# Interface swaps in a minibinder against a viper metalloproteinase domain

The target was the peptidase M12B domain of zinc metalloproteinase-disintegrin-like protein H4 subunit A, from Vipera ammodytes ammodytes.

Target sequence: KYIELVIVVDNVMFRKYTGNSTAIRTRIYEIVNTLNVVFRNVHIFVALVGIEIWNKKDQIKVKSAESVTLDLFGDWREKDLLRRKRHDNAQLLTGIDLNEQTLGIAPMSGMCKPKSSVGLIQDYCKSYLLVAIVMAHELGHNLGMDHDDGNCICREMPCIMSPEAGSKPAFYFSDCSWNQYQKFRNDIKSKCIDNKP

Starting binder sequence: MPRRSPDGNYYYSPDGDVWHPVFRRQRETPEAARRRAESVRRHGWVDPDDDPEAYSEAQIRELARRAGNSPEARALRQ

In silico complex, binder last:
Amino acid sequence: KYIELVIVVDNVMFRKYTGNSTAIRTRIYEIVNTLNVVFRNVHIFVALVGIEIWNKKDQIKVKSAESVTLDLFGDWREKDLLRRKRHDNAQLLTGIDLNEQTLGIAPMSGMCKPKSSVGLIQDYCKSYLLVAIVMAHELGHNLGMDHDDGNCICREMPCIMSPEAGSKPAFYFSDCSWNQYQKFRNDIKSKCIDNKP
Amino acid sequence: MPRRSPDGNYYYSPDGDVWHPVFRRQRETPEAARRRAESVRRHGWVDPDDDPEAYSEAQIRELARRAGNSPEARALRQ
């Protein structure tokens, strides 16, 4: 299965990297490489089909209120990006600090929907690996994975869909995540990821 | 905007069909919060190597390397 992904970078993140688009693209390539490490275990390949950097101004009003920003990004993705470029999913990397220690947010089971196949991730950490795991978590939500409960296990705890990010990073999807993704995958409405790039 | 769950971990869509789970950092000790705030103030982000109680960048890379070489990952490459 394939996800054709666009990663969008907001103006604050662009300025945080002193306008260095090469550094931003390098970080994004490393993030996508990490996504493919963790998604391999659920038989998904992530194909980066675009990087959009808002180097002059944001195309939406990016706010610390994460639910508001996610809604605005979904609207923009549907009305603008999706009309210009074929892709399955768009993830927004923001350089701003989101409310209440939030690292990311995404619509549940949103993959294949024009407004809902999106996520919002804070570029909160020097380590691209940690930011990549947050993006993997949000993509997991898009693919029908809910937060893990106490019965969920993976090869090495904690698992990617844990409700909170603790001190030890997570690199495995749980048995619960796999089962929830399989249910989502088998739903006729989720067929958009069947197509090859 | 969608209604928020009582525990604050979800936003529900206006239709109730799609919800938005929220992924947050685990609650920190006051000392850890001060270190994080200082790192953000100085660099614009958290640097794991600035926190002696966090996994270092080297430790994080080793966990990622292990995940890439797990028996499940190797089987898929073959």

All structures and effects on binding were predicted by computer, and none was measured.

## Helix 2 and strand 2

Engineered into the starting binder, the Glu57His swap preserved predicted binding. In helix 2, Glu57 had hydrogen-bonded to target Ser127, whereas histidine lay against target Lys126 and Ser127 without that bond. The bond therefore seemed dispensable, and the starting design remained the running best.

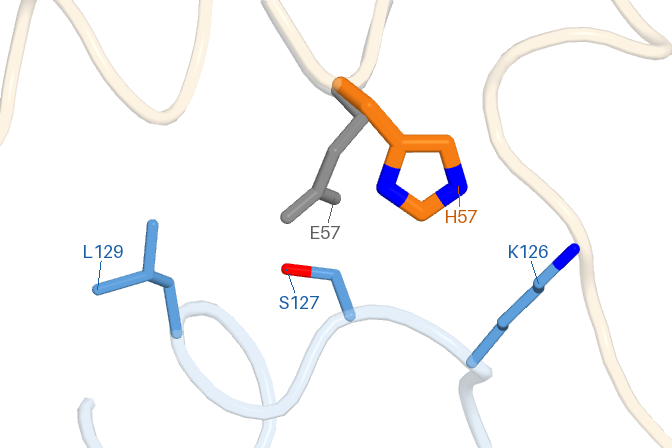
Glu57His beside target Lys126, Ser127 and Leu129, with the old side chain gray, the new one orange and target residues blue. Dashes in these pictures mark polar contacts in a single prediction; the description keeps to bonds found in a majority of the models.

The His20Trp swap improved predicted affinity. In strand 2, His20 had touched target Leu70, Ile105 and Pro107. Tryptophan kept these neighbors and also reached target Ser67, Asp71 and Ala106, suggesting that its larger ring covered this partly hydrophobic patch more fully. This candidate became the running best.

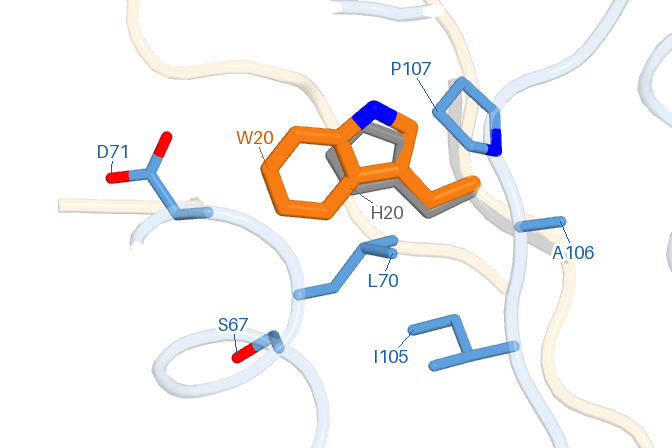
His20Trp with target Ser67, Leu70, Asp71, Ile105, Ala106 and Pro107.

With Ala64Phe in place, the binder was predicted to match the running best. Phenylalanine retained this helix 2 position's contacts with target Leu129 and Phe171 and extended to Thr34 and Val37. However, binder Glu57 lost its hydrogen bond to target Ser127, and binder Arg61 parted from target Leu129, possibly offsetting the added packing. The swap was not kept.

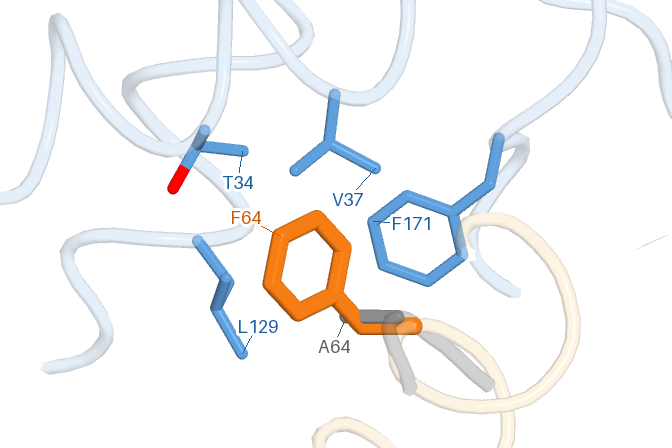
Ala64Phe with target Thr34, Val37, Leu129 and Phe171.

The next candidate carried Val22Ile, which neither raised nor lowered computed affinity relative to the running best. Both side chains rested against target Thr102 from strand 2, so the extra carbon found no new partner. Valine was retained.

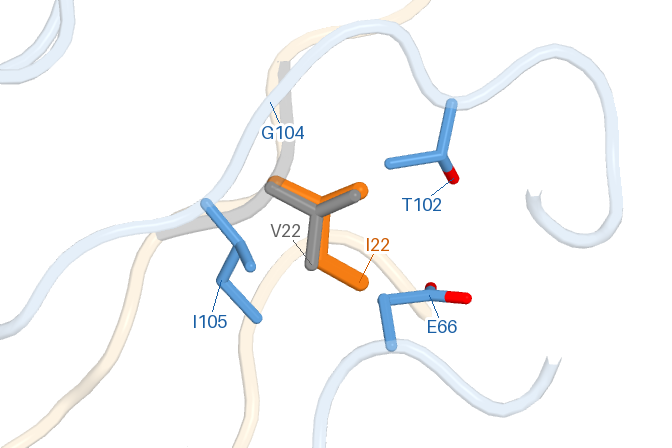
Val22Ile with target Glu66, Thr102, Gly104 and Ile105.

## The loops and their neighboring segments

Introducing Arg25Tyr, Glu57Leu and Arg61Met together produced a large decline in predicted binding. Loop residue Arg25 had made a backbone hydrogen bond with target Gln101 and leaned on target Leu103 and Tyr124. In helix 2, Glu57 had bonded to target Ser127, and Arg61 had touched target Leu129. The candidate could not be placed reliably on the target, so no new contacts were available to explain the decline or assign it to one swap. It was discarded.

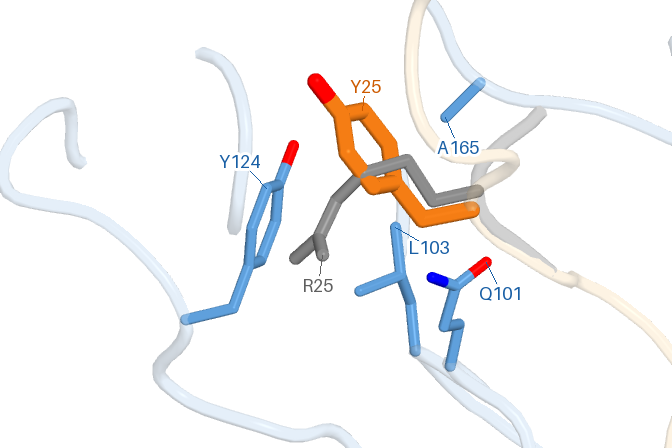
Arg25Tyr with target Gln101, Leu103, Tyr124 and Ala165.

Built into the running best, Met1Gln, Pro21Asp and Val46Trp tightened predicted binding. Binder position 1 had no stable target contact before or after. In strand 2, Asp21 gave up proline's contact with target Met108 but formed hydrogen bonds to target His141 and the Ala106 backbone, while sitting near the like charge of target Asp146.

At loop position 46, tryptophan kept valine's backbone bonds to target Tyr124 and Lys126 and broadened its packing from Cys125 to include Tyr124 and Leu130. That wider nonpolar contact plausibly helped, although no swap was isolated. All three were carried forward.

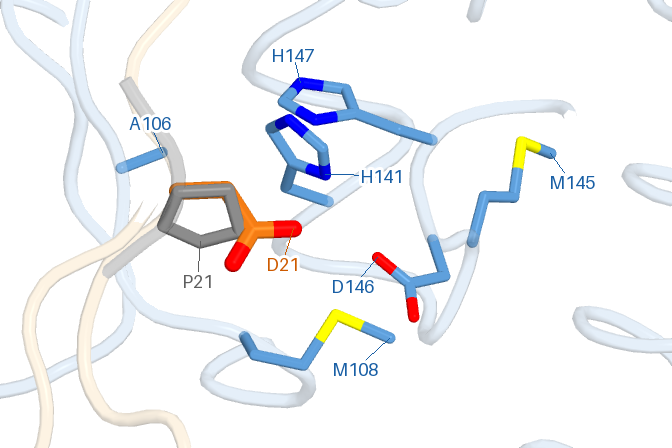
Pro21Asp with target Ala106, Met108, His141, Asp146 and His147.

With Trp19Tyr, Tyr55Pro and Ala64Phe in place, the binder appeared to equal the running best in predicted affinity. In strand 2, Tyr19 kept the backbone bond to target Met108 and added a hydrogen bond to target Asp146. Loop residue Pro55 stayed against target Ser167 and Lys168 but lost Pro169, while binder Phe64 again reached target Thr34 and Val37. The effects may have cancelled or each been small, and none of the swaps was kept.

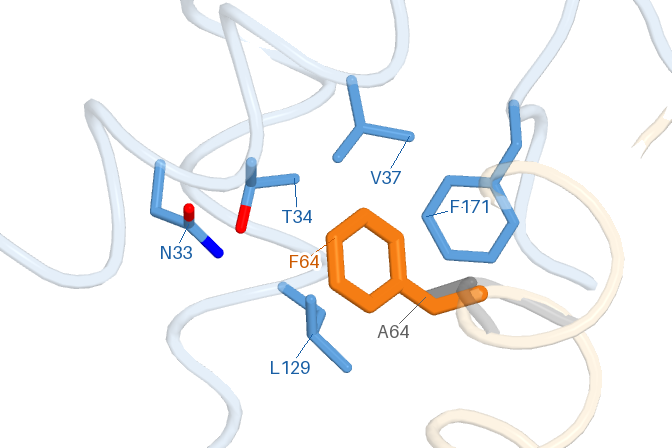
Ala64Phe with target Asn33, Thr34, Val37, Leu129 and Phe171.

## Strand 2 and the far end of helix 2

Carrying Asp21Leu, the binder was predicted to outbind the running best. Leucine kept the backbone bond to target Ala106, lost the hydrogen bond to target His141, and nestled against Met108, His141 and His147. It also removed a negative charge from beside target Asp146. Better packing and relief of repulsion probably outweighed the lost bond, and this candidate became the running best.

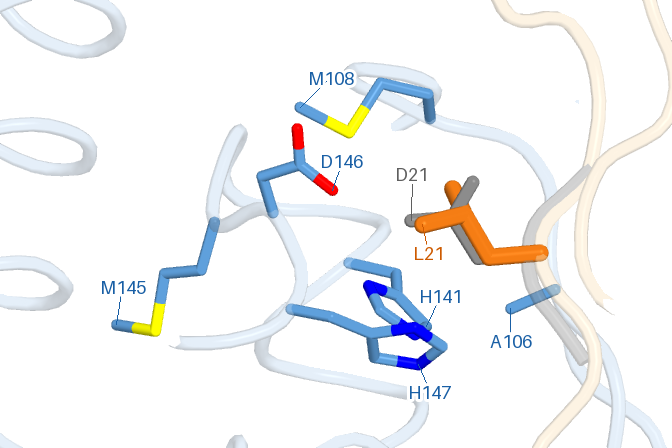
Asp21Leu with target Ala106, Met108, His141, Asp146 and His147.

Another candidate combined Val22Pro, Arg24Ala and Tyr55Glu, and its computed affinity fell far below that of the running best. Val22 had rested on target Thr102 and Ile105, whereas proline only grazed the surface. Ala24 kept the backbone bond to target Ala165 but lost arginine's salt bridge and hydrogen bond to target Glu100, along with its contact with Gln101. Binder Glu55 no longer reached target Ser167.

Proline lacks a backbone amide hydrogen and often distorts strands, so either strand 2 swap could have been costly. Their effects were not separated, and the candidate was dropped.

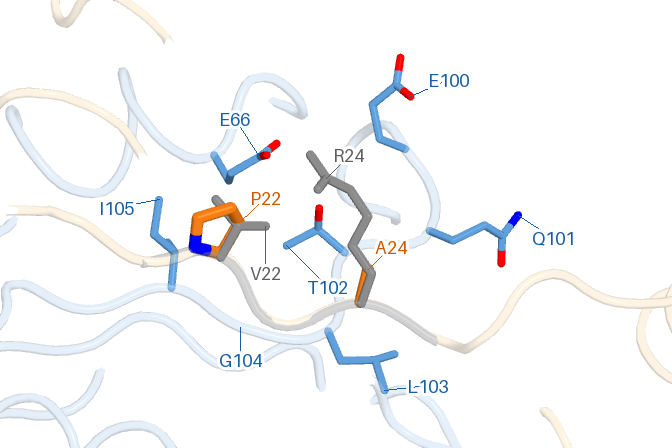
Arg24Ala and Val22Pro with target Glu100, Gln101, Thr102, Gly104 and Ile105.

Introducing Val40Ala, Ala64Phe and Arg66Glu brought a decline in modelled binding. Position 40, in helix 1, made no lasting target contact in either form, and Phe64 added the same contacts as before. Arg66 in helix 2 had formed a salt bridge with target Glu156, but glutamate merely brushed target Tyr172. Because Ala64Phe alone had been neutral earlier, the charge reversal was a likely cause, although an effect of Ala40 on the fold could not be excluded. The running best was unchanged.

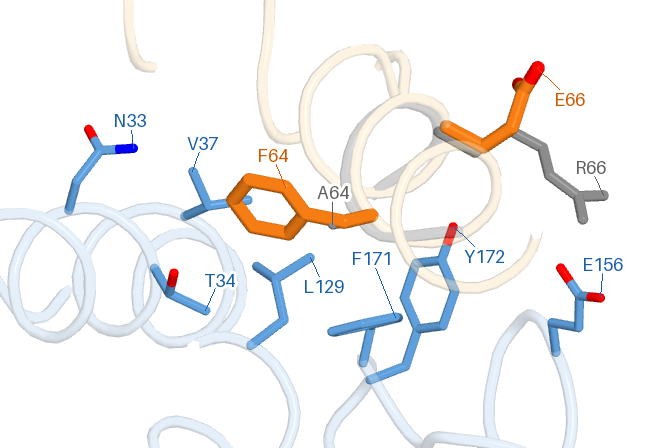
Ala64Phe and Arg66Glu with target Thr34, Val37, Leu129, Glu156, Phe171 and Tyr172.

Engineered into the running best, Leu21Pro preserved predicted binding. The restored proline touched target Met108 and His141 but lacked leucine's contact with His147 and backbone bond to Ala106. This suggested that leucine's advantage over aspartate came mainly from having a nonpolar group near target Met108 and Asp146. It also made Pro21Asp an unlikely source of the earlier combined gain. Leucine was retained.

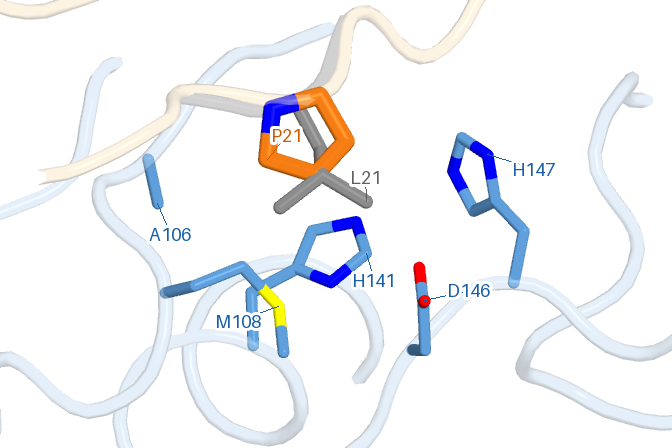
Leu21Pro with target Ala106, Met108, His141, Asp146 and His147.

## Strand 1 and the loop contacts

The Tyr55Ala swap left predicted affinity about as it was. The loop tyrosine had lain along target Ser167, Lys168 and Pro169, while alanine made only a backbone hydrogen bond to Ser167. The ring apparently contributed little, or the new bond compensated for it. The swap was not carried forward.

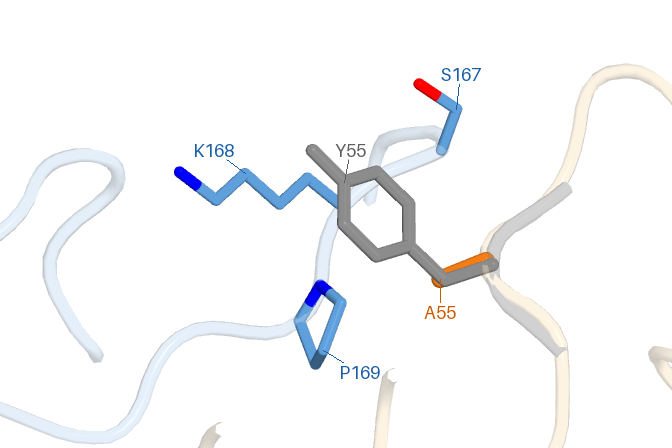
Tyr55Ala with target Ser167, Lys168 and Pro169.

With Tyr10Trp in place, the binder was predicted to underperform the running best. From strand 1, Tyr10 had hydrogen-bonded to target Asp146, but tryptophan found no consistent partner. The salt bridge from binder Arg4 to target Glu66 also disappeared, as did the contact of binder Leu21 with target His147. The bulkier ring, lacking a hydroxyl, probably suited this polar site less well, and tyrosine stayed.

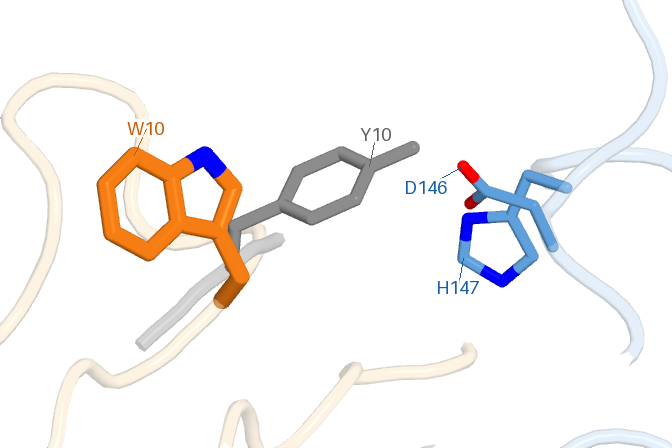
Tyr10Trp with target Asp146 and His147.

For Arg25Ala, computed affinity was neither raised nor lowered relative to the running best. Alanine lost this loop position's contact with target Tyr124 but kept the backbone bond to Gln101 and the contact with Leu103. The long, charged side chain thus seemed unnecessary, though the swap was not adopted.

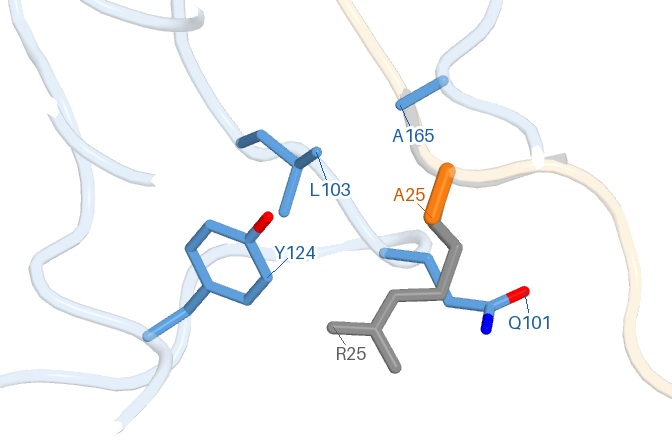
Arg25Ala with target Gln101, Leu103, Tyr124 and Ala165.

Introducing Trp46Pro, Glu57Asp and Gln59Glu led to a decline in predicted binding. Pro46 lost the backbone bonds to target Tyr124 and Lys126 and only skimmed part of the patch that tryptophan had covered. In helix 2, the shorter Asp57 scarcely reached target Ser127, and position 59 remained without a stable contact. Since Glu57His had lost the Ser127 bond harmlessly, disruption at position 46 was the likeliest explanation, though it was not tested alone. The candidate was set aside.

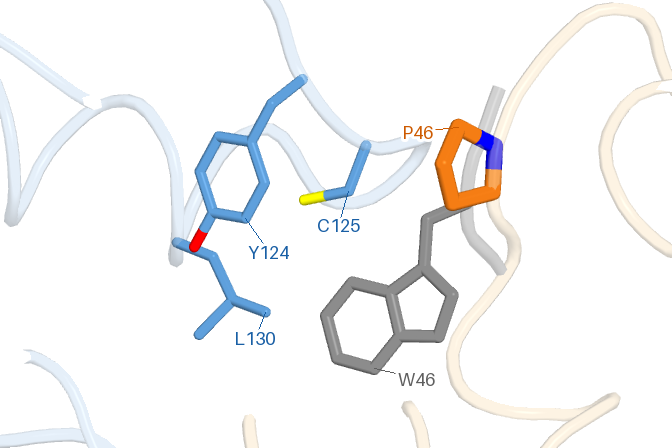
Trp46Pro with target Tyr124, Cys125 and Leu130.

## The interface as a whole

The best design overall was the candidate produced by Asp21Leu, which differed from the start by Met1Gln, His20Trp, Pro21Leu and Val46Trp. It was predicted to bind far better than the starting design, and its interface was modelled with confidence.

Final binder sequence: QPRRSPDGNYYYSPDGDVWWLVFRRQRETPEAARRRAESVRRHGWWDPDDDPEAYSEAQIRELARRAGNSPEARALRQ

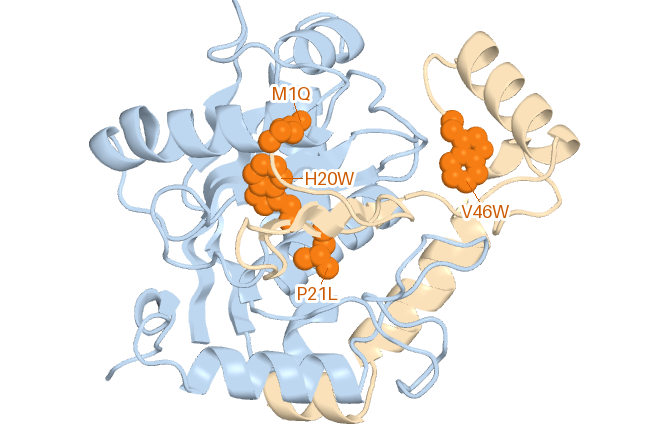
The final complex, with the target pale blue, the binder pale orange and the side chains that differ from the start as orange spheres.

The predictions favored an intact strand 2, bonded to the target backbone, with tryptophan at binder position 20 and a nonpolar residue, leucine or proline, at 21. Binder Phe23, which lay against target Val134, His137 and Pro163, was never varied. Tyrosine was preferred to tryptophan at position 10, facing target Asp146. Less directly, combined swaps supported tryptophan at 46, valine at 22 (where isoleucine alone was tolerated), and arginines at 24 and 66, opposite target Glu100 and Glu156.

Binder positions 25 and 55 accepted alanine, 57 accepted histidine, and extra bulk at 64 brought no predicted gain. The predictions argued against aspartate at 21 and, more tentatively, against glutamate at 66 and proline at 22 or 46. They also strongly disfavored Arg25Tyr, Glu57Leu and Arg61Met in combination, for reasons the contacts did not resolve.